Biochemist: The target is a UBP-type domain-containing protein from Propionibacteriales.

Target sequence: MTERAGVDPTVPPSGTGCVECEASGGWWVHLRRCTQCGHVGCCDTSPMQHATAHWRESGHPVITSFEPGEDWFWDFATESGFLGPTMCPATEHPLDQPAPGPAGRVPDDWRDHIHE

Starting minibinder: QEELRRLLRHLVRAAFRSNGRLSRDMRRFFRRLFGDDDDEIEELEKKSDEEIEKILDKIDDIIDNEMSERQLERYSKRLTKLAKKFI

This is the structural model for those sequences.
């Protein structure tokens, strides 16, 4: 459905991990997908909070979870959650990709370095 | 009403999957949802996946069978404000 602004079900995700973390050698707790352009960024619990940064830089206010088994949407501008349309695949990161991730980058004491 | 129940259920699951450590405010929220006896939400980071799913099933039952429409609206607003910390 195309009933909500900022949600384009035809745009695929950018990849399997956080764009900025992969470029910088960082790591994430969980992943979010921009519903307007497909940008995959790390959640607000993650050290770098790239999904929120993407909203502020692009003006794209809506994300959906990129975690397996989750289909909730969030609108940063209205600070509200909702259930949206089925997005074009992939709708989740690969099941064998760990969260936190990516494999080999997550420090053993990662719980000491997240936002609460 | 049914859409709001589904959204609340999804946000609760996202909160629990925020990787094992709930904030103090989030713990308080879930204690109120379970009532006065809330030992089940202690030390979630130490619980197995099966234990977490059992807790989530219990919360699903509360949302589906015990919440009035007014409670559903109140808990949904409260959780939405807390969700900003894990979005």
């Amino acid at each position: 459905m195309t009933e909500r602004a900022g949600v384009d079900p035809t745009v695929p995700p950018s990849g399997t991990g956080c764009v900025e973390c992969e470029a910088s050698g960082g790591w994430w707790v969980h992943l979010r997908r921009c519903t307007q352009c497909g940008h995959v960024g790390c959640c607000d619990t993650s050290p770098m909070q790239h999904a929120t940064a993407h909203w502020r830089e692009s003006g794209h206010p809506v994300i959906t979870s990129f975690e397996p088994g989750e289909d909730w949407f969030w609108d940063f501008a209205t600070e509200s959650g909702f259930l949206g349309p089925t997005m074009c695949p992939a709708t989740e990161h690969p099941l064998d990709q760990p969260a936190p991730g990516p494999a080999g980058r997550v420090p053993d004491d990662w719980r000491d370095h997240i936002h609460e | 009403q049914e859409e709001l129940r589904r959204l609340l259920r999804h946000l609760v699951r996202a909160a629990f999957r925020s990787n094992g450590r709930l904030s103090r405010d989030m713990r308080r929220f879930f204690r109120r949802l379970f009532g006065d006896d809330d030992d089940e939400i202690e030390e979630l980071e130490k619980k197995s996946d099966e234990e977490i799913e059992k807790i989530l099933d219990k919360i699903d039952d509360i949302i589906d069978n015990e919440m009035s429409e007014r409670q559903l609206e109140r808990y949904s607003k409260r959780l939405t404000k807390l969700a900003k910390k894990f979005i």

Structural biologist: Every structure and binding outcome here is computed rather than measured.

Biochemist: What happens when the binder takes Ala14 to Ser, Thr80 to Lys and Ile87 to Phe?

Structural biologist: That mutant is expected to be a much weaker binder, and it cannot be placed reliably on the target. Originally, Ala14 rests on target Trp72 and Thr80 on target Trp74, while the terminal Ile87 nestles among target Ile63, Trp72, Trp74 and Phe76. Phenylalanine may be too bulky there, but any of the three mutations could be responsible.

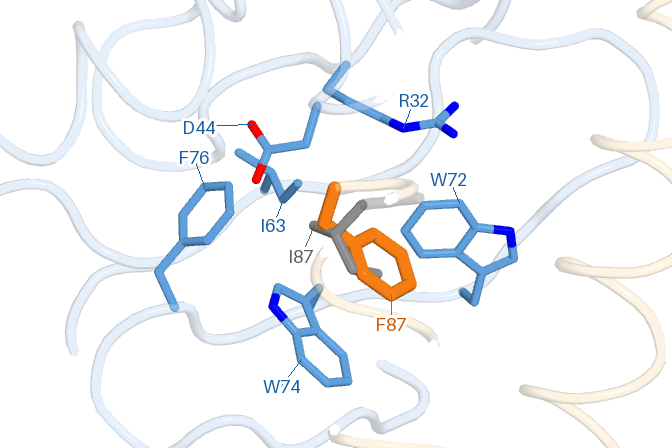
Binder Ile87 to Phe, with the old side chain gray, the new one orange, and target residues including Ile63, Trp72, Trp74 and Phe76 blue. In every panel, a dashed line is a polar contact in that particular model; a bond that most other predictions lack is treated as absent in the text.

Biochemist: And Arg6 to Met, Lys85 to Ser and Ile87 to Tyr?

Structural biologist: Again we expect a much weaker binder than the start, with no dependable pose. Arg6 originally lies against target Leu83, while Lys85 only grazes the target. Both mutants put an aromatic ring at position 87, which suggests crowding without proving it.

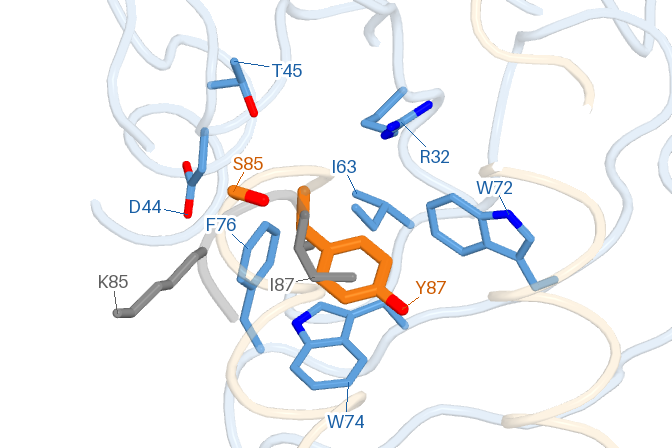
Binder Ile87 to Tyr and Lys85 to Ser, with target Asp44, Thr45, Trp72 and Trp74.

Biochemist: What about Gly20 to Arg alone?

Structural biologist: It is expected to be a stronger binder and becomes the baseline that we build on. Neither residue at this loop position holds a lasting target contact. Binder His10 gains packing against target Asp71, but the contacts offer no direct explanation.

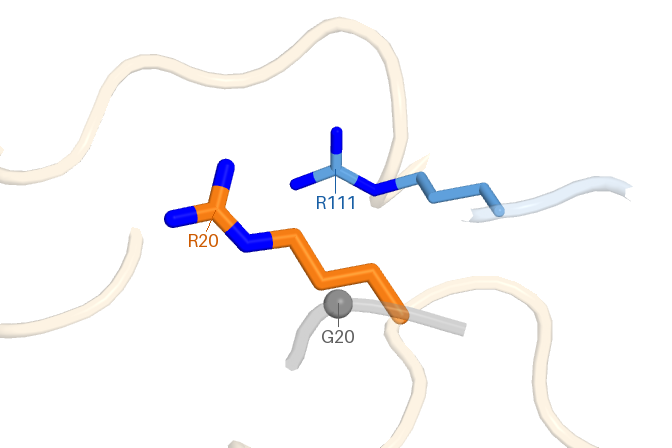
Binder Gly20 to Arg, with target Arg111.

Biochemist: Suppose we add Ala14 to Lys, Asn19 to Ser and Thr80 to Asn.

Structural biologist: The expectation is a weaker binder than the baseline. Lys14, in helix 1, hydrogen-bonds to target His30, but gives up alanine's packing on Trp72 and brings positive charge near target Arg32, which may repel it. Ser19 loses the loop's contact with target Ile114. Asn80 keeps target Trp74 and adds contact with Ser80 and a hydrogen bond to the Gly81 backbone, apparently not enough to compensate.

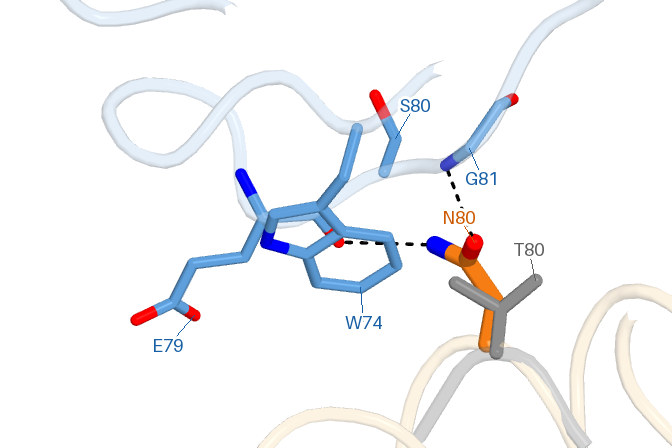
Binder Thr80 to Asn, with target Trp74, Ser80 and Gly81.

Biochemist: How do Leu7 to Met and Lys84 to Arg fare?

Structural biologist: Together they are expected to give a weaker binder. Methionine meets the same target residues as leucine: Gly81, Phe82 and Leu83. In helix 5, Arg84 retains the salt bridge to target Glu79 but loses lysine's packing against it. Binder His10, Leu11 and Asn19 also lose contacts, so even these conservative mutations may disturb the fit.

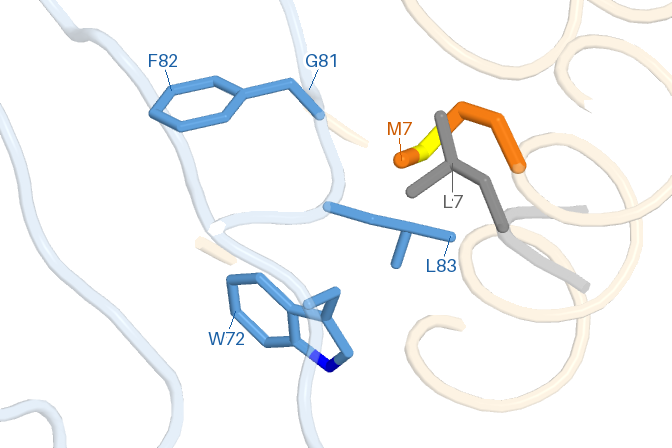
Binder Leu7 to Met, with target Gly81, Phe82 and Leu83.

Biochemist: And Ser18 to Met?

Structural biologist: This mutant is also expected to be a weaker binder. Serine only brushes the target, whereas methionine reaches from helix 1 onto target His30, Cys43 and Thr45. Meanwhile, binder His10 and Asn19 lose their packing against target Asp71 and Ile114, respectively. Accommodating methionine may cost more elsewhere than it gains locally.

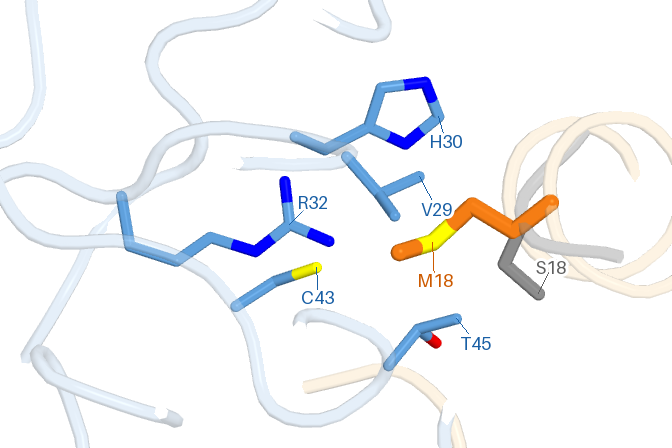
Binder Ser18 to Met, with target His30, Cys43 and Thr45.

Biochemist: What do Leu7 to Asp, His10 to Thr and Phe86 to Arg do?

Structural biologist: A much weaker binder is expected, with no trustworthy placement. In the baseline, Leu7 covers target Gly81, Phe82 and Leu83, His10 lies against target Asp71 and Trp72, and the Phe86 backbone hydrogen-bonds to target Arg32. Burying a charged aspartate on leucine's nonpolar patch is plausibly costly, though the other mutations may contribute.

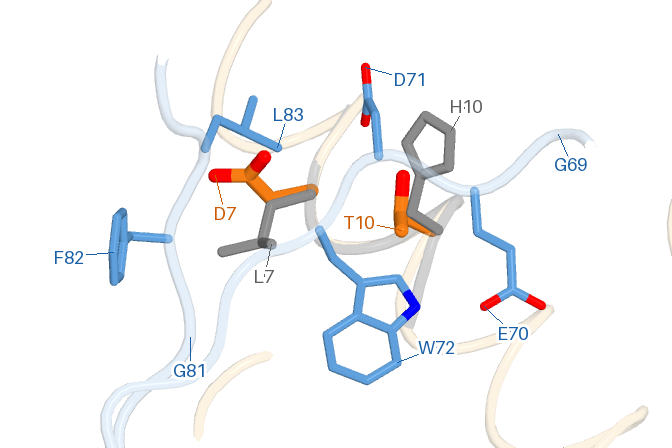
Binder His10 to Thr and Leu7 to Asp, overlaid on the baseline pose, with target Asp71, Trp72, Phe82 and Leu83.

Biochemist: What about Arg6 to Val, Leu7 to Ser and Ala14 to His?

Structural biologist: That too is expected to be a much weaker binder, and its pose is uncertain. Valine cannot make Arg6's salt bridge to target Asp71, serine offers little of leucine's nonpolar surface, and histidine may crowd target Trp72 where alanine fits. Their effects cannot be separated.

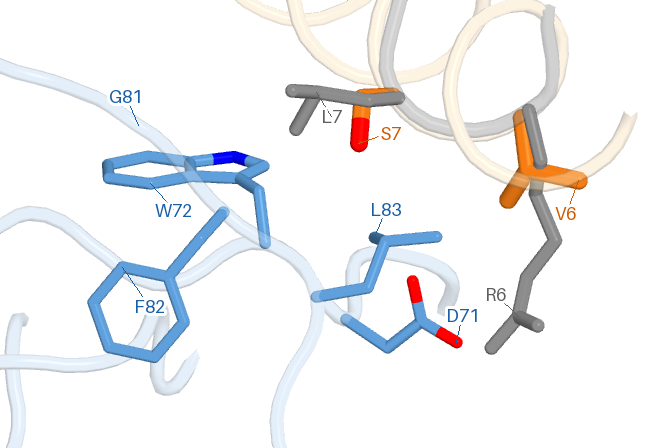
Binder Leu7 to Ser and Arg6 to Val, overlaid on the baseline pose, with target Asp71, Phe82 and Leu83.

Biochemist: And Arg20 to Leu with Phe86 to Tyr?

Structural biologist: We expect a weaker binder. Position 20 still has no steady partner, and Tyr86 keeps the backbone hydrogen bond to target Arg32. Binder Lys84 gains packing on target Trp74, but binder Ala83 loses it, and His10 stops packing against target Asp71 and Trp72. The cost may therefore be indirect.

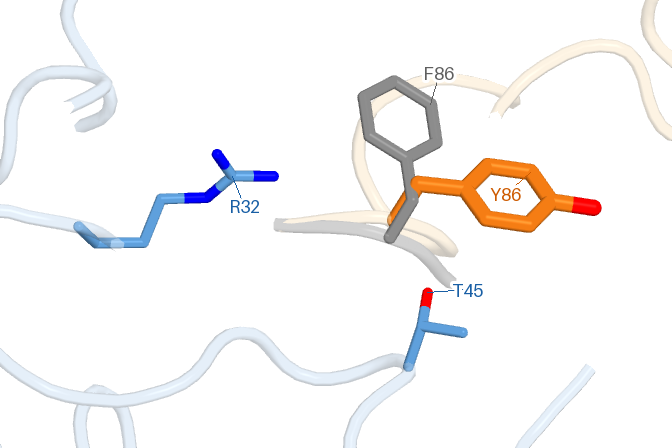
Binder Phe86 to Tyr, with target Arg32 and Thr45.

Biochemist: How about His10 to Gln with Ser18 to Gln?

Structural biologist: This mutant is expected to be a stronger binder, and both mutations join Arg20 in the baseline. Where histidine simply rests against the target, Gln10 hydrogen-bonds to the backbone of target Gly69, Asp71 and Trp72 while packing against Glu70 and Trp72. Its flexible amide can both donate and accept hydrogen bonds, which suits exposed backbone. Gln18, like serine, only skims the surface, so Gln10 is the likelier contributor, although it is not tested alone.

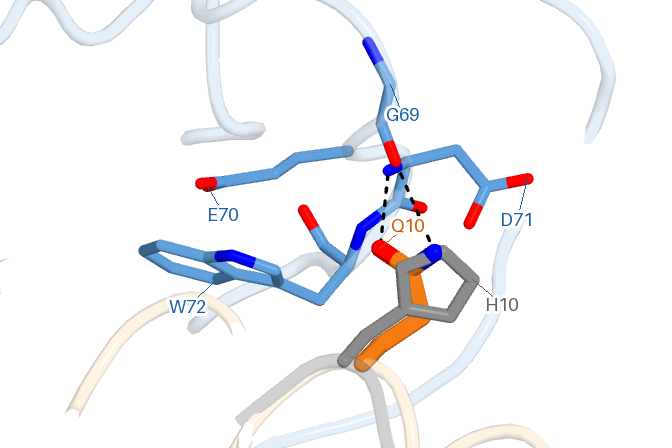
Binder His10 to Gln, with target Gly69, Glu70, Asp71 and Trp72.

Biochemist: What follows from Glu3 to Leu and Lys84 to Gly?

Structural biologist: The pair is expected to make a weaker binder. Leu3 has less contact with target Leu83 than glutamate does. Gly84 forfeits both the salt bridge to target Glu79 and the packing against Trp74 and Glu79, and its flexibility may also loosen helix 5.

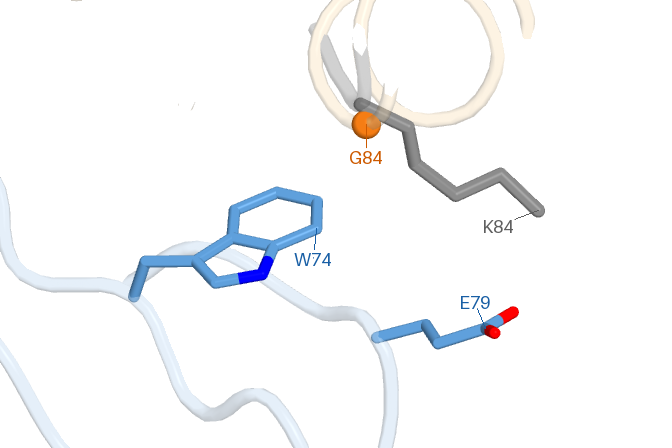
Binder Lys84 to Gly, with target Trp74 and Glu79.

Biochemist: And Val12 to Thr, Ala14 to Ser and Glu45 to Asp?

Structural biologist: A stronger binder is expected, so all three enter the baseline. Ser14 preserves alanine's packing on target Trp72 and adds hydrogen bonds to target Glu70 and Trp72. Thr12 makes no persistent target contact, and Asp45, in helix 3, only grazes target Arg111. The small hydroxyl at 14 is a plausible explanation, though not an isolated one. It also suggests that the very first mutant, which shares Ser14, suffers from its other mutations.

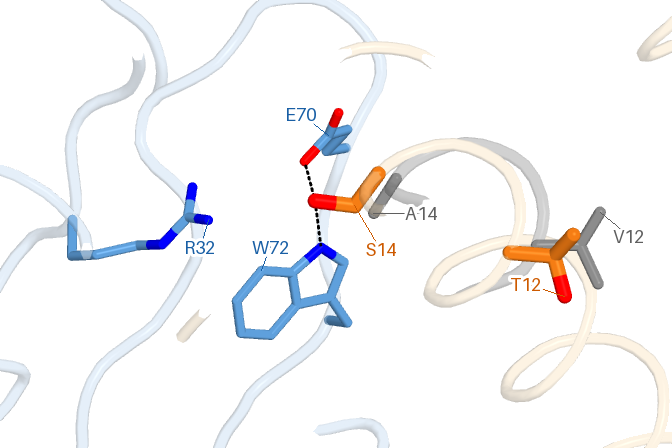
Binder Ala14 to Ser and Val12 to Thr, with target Arg32, Glu70 and Trp72.

Biochemist: What about Arg70 to Lys and Thr80 to Gln?

Structural biologist: It is expected to be about as strong a binder as the baseline, which stays. Binder position 70 has no stable target contact either way. Gln80 keeps threonine's packing on target Trp74 and adds a hydrogen bond to the target's Gly81 backbone, perhaps only repaying the cost of displacing water.

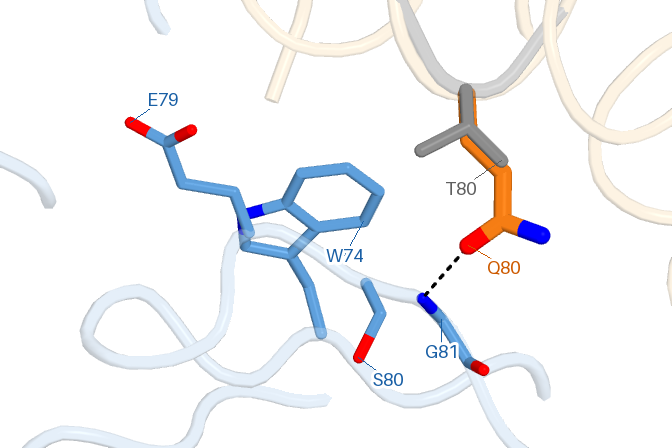
Binder Thr80 to Gln, with target Trp74 and Gly81.

Biochemist: And Thr80 to Gln paired with Ala15 to Ser?

Structural biologist: That combination is expected to be a weaker binder. Gln80 again meets target Trp74 and Gly81, now touching Ser80 too, and binder Arg21 gains bonds to target Arg111 and Asp112. Those gains do not explain the result. Comparison with the previous mutant points tentatively to Ser15, which has no steady target contact but favors a helix less than alanine does.

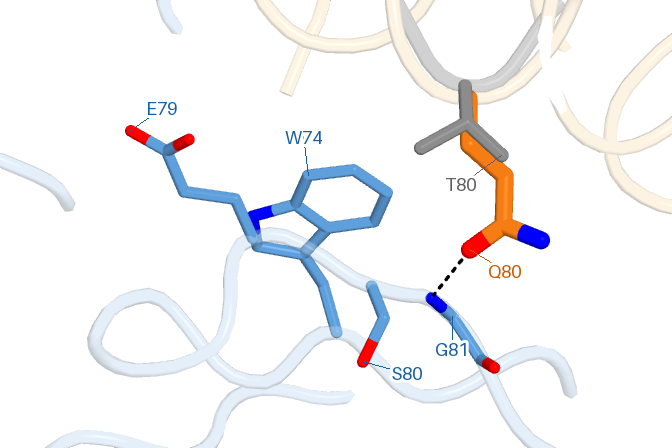
Binder Thr80 to Gln, with target Trp74, Ser80 and Gly81.

Biochemist: What does Gln10 to Arg do?

Structural biologist: It is expected to yield a weaker binder. Arginine forms a salt bridge with target Asp71 but gives up glutamine's hydrogen bonds to the Gly69 and Asp71 backbone. The pose shifts, and although binder Gln18 and Leu22 find new contacts, binder Arg6 and Arg17 lose their salt bridges to target Asp71 and Glu70. Matching the backbone here seems to matter more than complementing the charge.

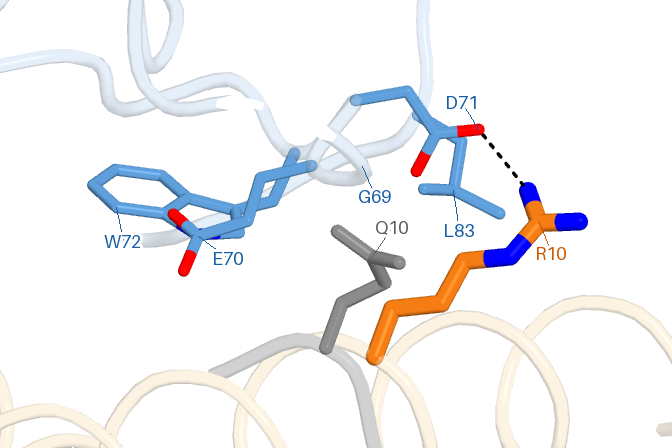
Binder Gln10 to Arg, with target Gly69, Glu70, Asp71 and Leu83.

Biochemist: And Ile87 to Val?

Structural biologist: We expect a binder of similar strength, so the baseline keeps isoleucine. Valine still sits against target Trp72, Trp74 and Phe76 but no longer reaches Ile63, and its backbone hydrogen bond moves from target Arg32 to Asp44. A smaller branched side chain apparently fills this site adequately.

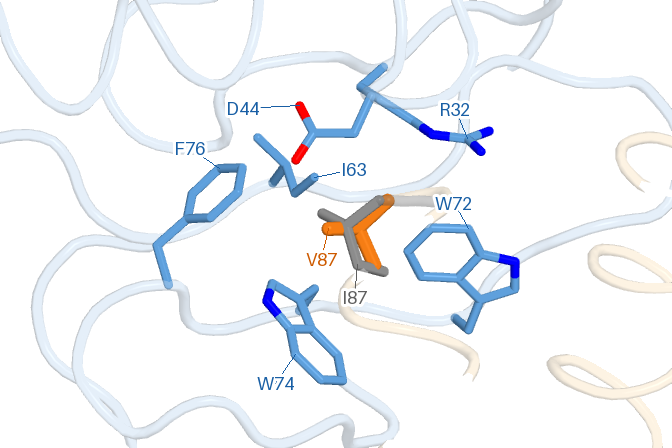
Binder Ile87 to Val, with target Ile63, Trp72, Trp74 and Phe76.

Biochemist: Which design comes out best overall?

Structural biologist: The one carrying His10 to Gln, Val12 to Thr, Ala14 to Ser, Ser18 to Gln, Gly20 to Arg and Glu45 to Asp. It is expected to be a much stronger binder than the start, and its interface is predicted with confidence.

Final sequence: QEELRRLLRQLTRSAFRQNRRLSRDMRRFFRRLFGDDDDEIEELDKKSDEEIEKILDKIDDIIDNEMSERQLERYSKRLTKLAKKFI

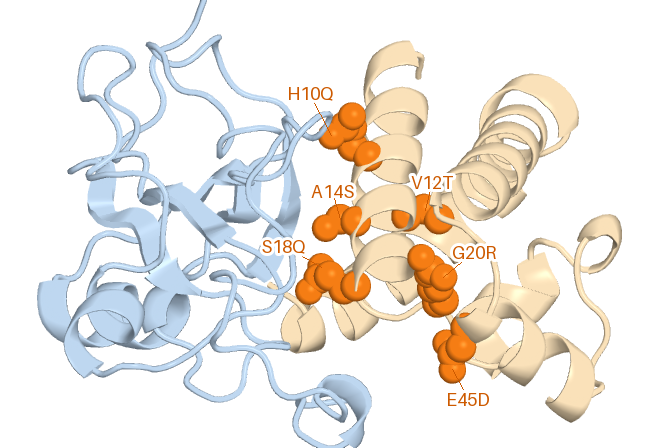
The whole final complex, with the target pale blue, the binder pale orange and side chains that differ from the start as orange spheres.

Biochemist: So what does this target want from a binder?

Structural biologist: The predictions favor two helices covering the target's Trp72 and Trp74, with polar contacts alongside. On helix 1, they favor leucine at 7 against target Gly81 to Leu83, glutamine at 10 for the Gly69 and Asp71 backbone, and a small residue at 14, where serine bonds to target Glu70 and Trp72. Binder Leu11 adds packing on that tryptophan, Arg6 and Arg17 pair with target Asp71 and Glu70, and Gln18 meets target Val29, His30 and Thr45. Arginine is preferred at loop position 20, for unclear reasons.

On helix 5, binder Thr80, Ala83 and Lys84 cover target Trp74, with the lysine also pairing with Glu79. The backbone at binder positions 86 and 87 holds target Arg32, and isoleucine or valine at 87 suits the aromatic cluster.

Though mostly from combined mutations, the predictions argue against aromatic rings at 87, small polar or charged residues at 7, large ones at 14 and glycine at 84. Single mutations argue against arginine at 10 and methionine at 18, both of which gain new contacts while sacrificing existing ones.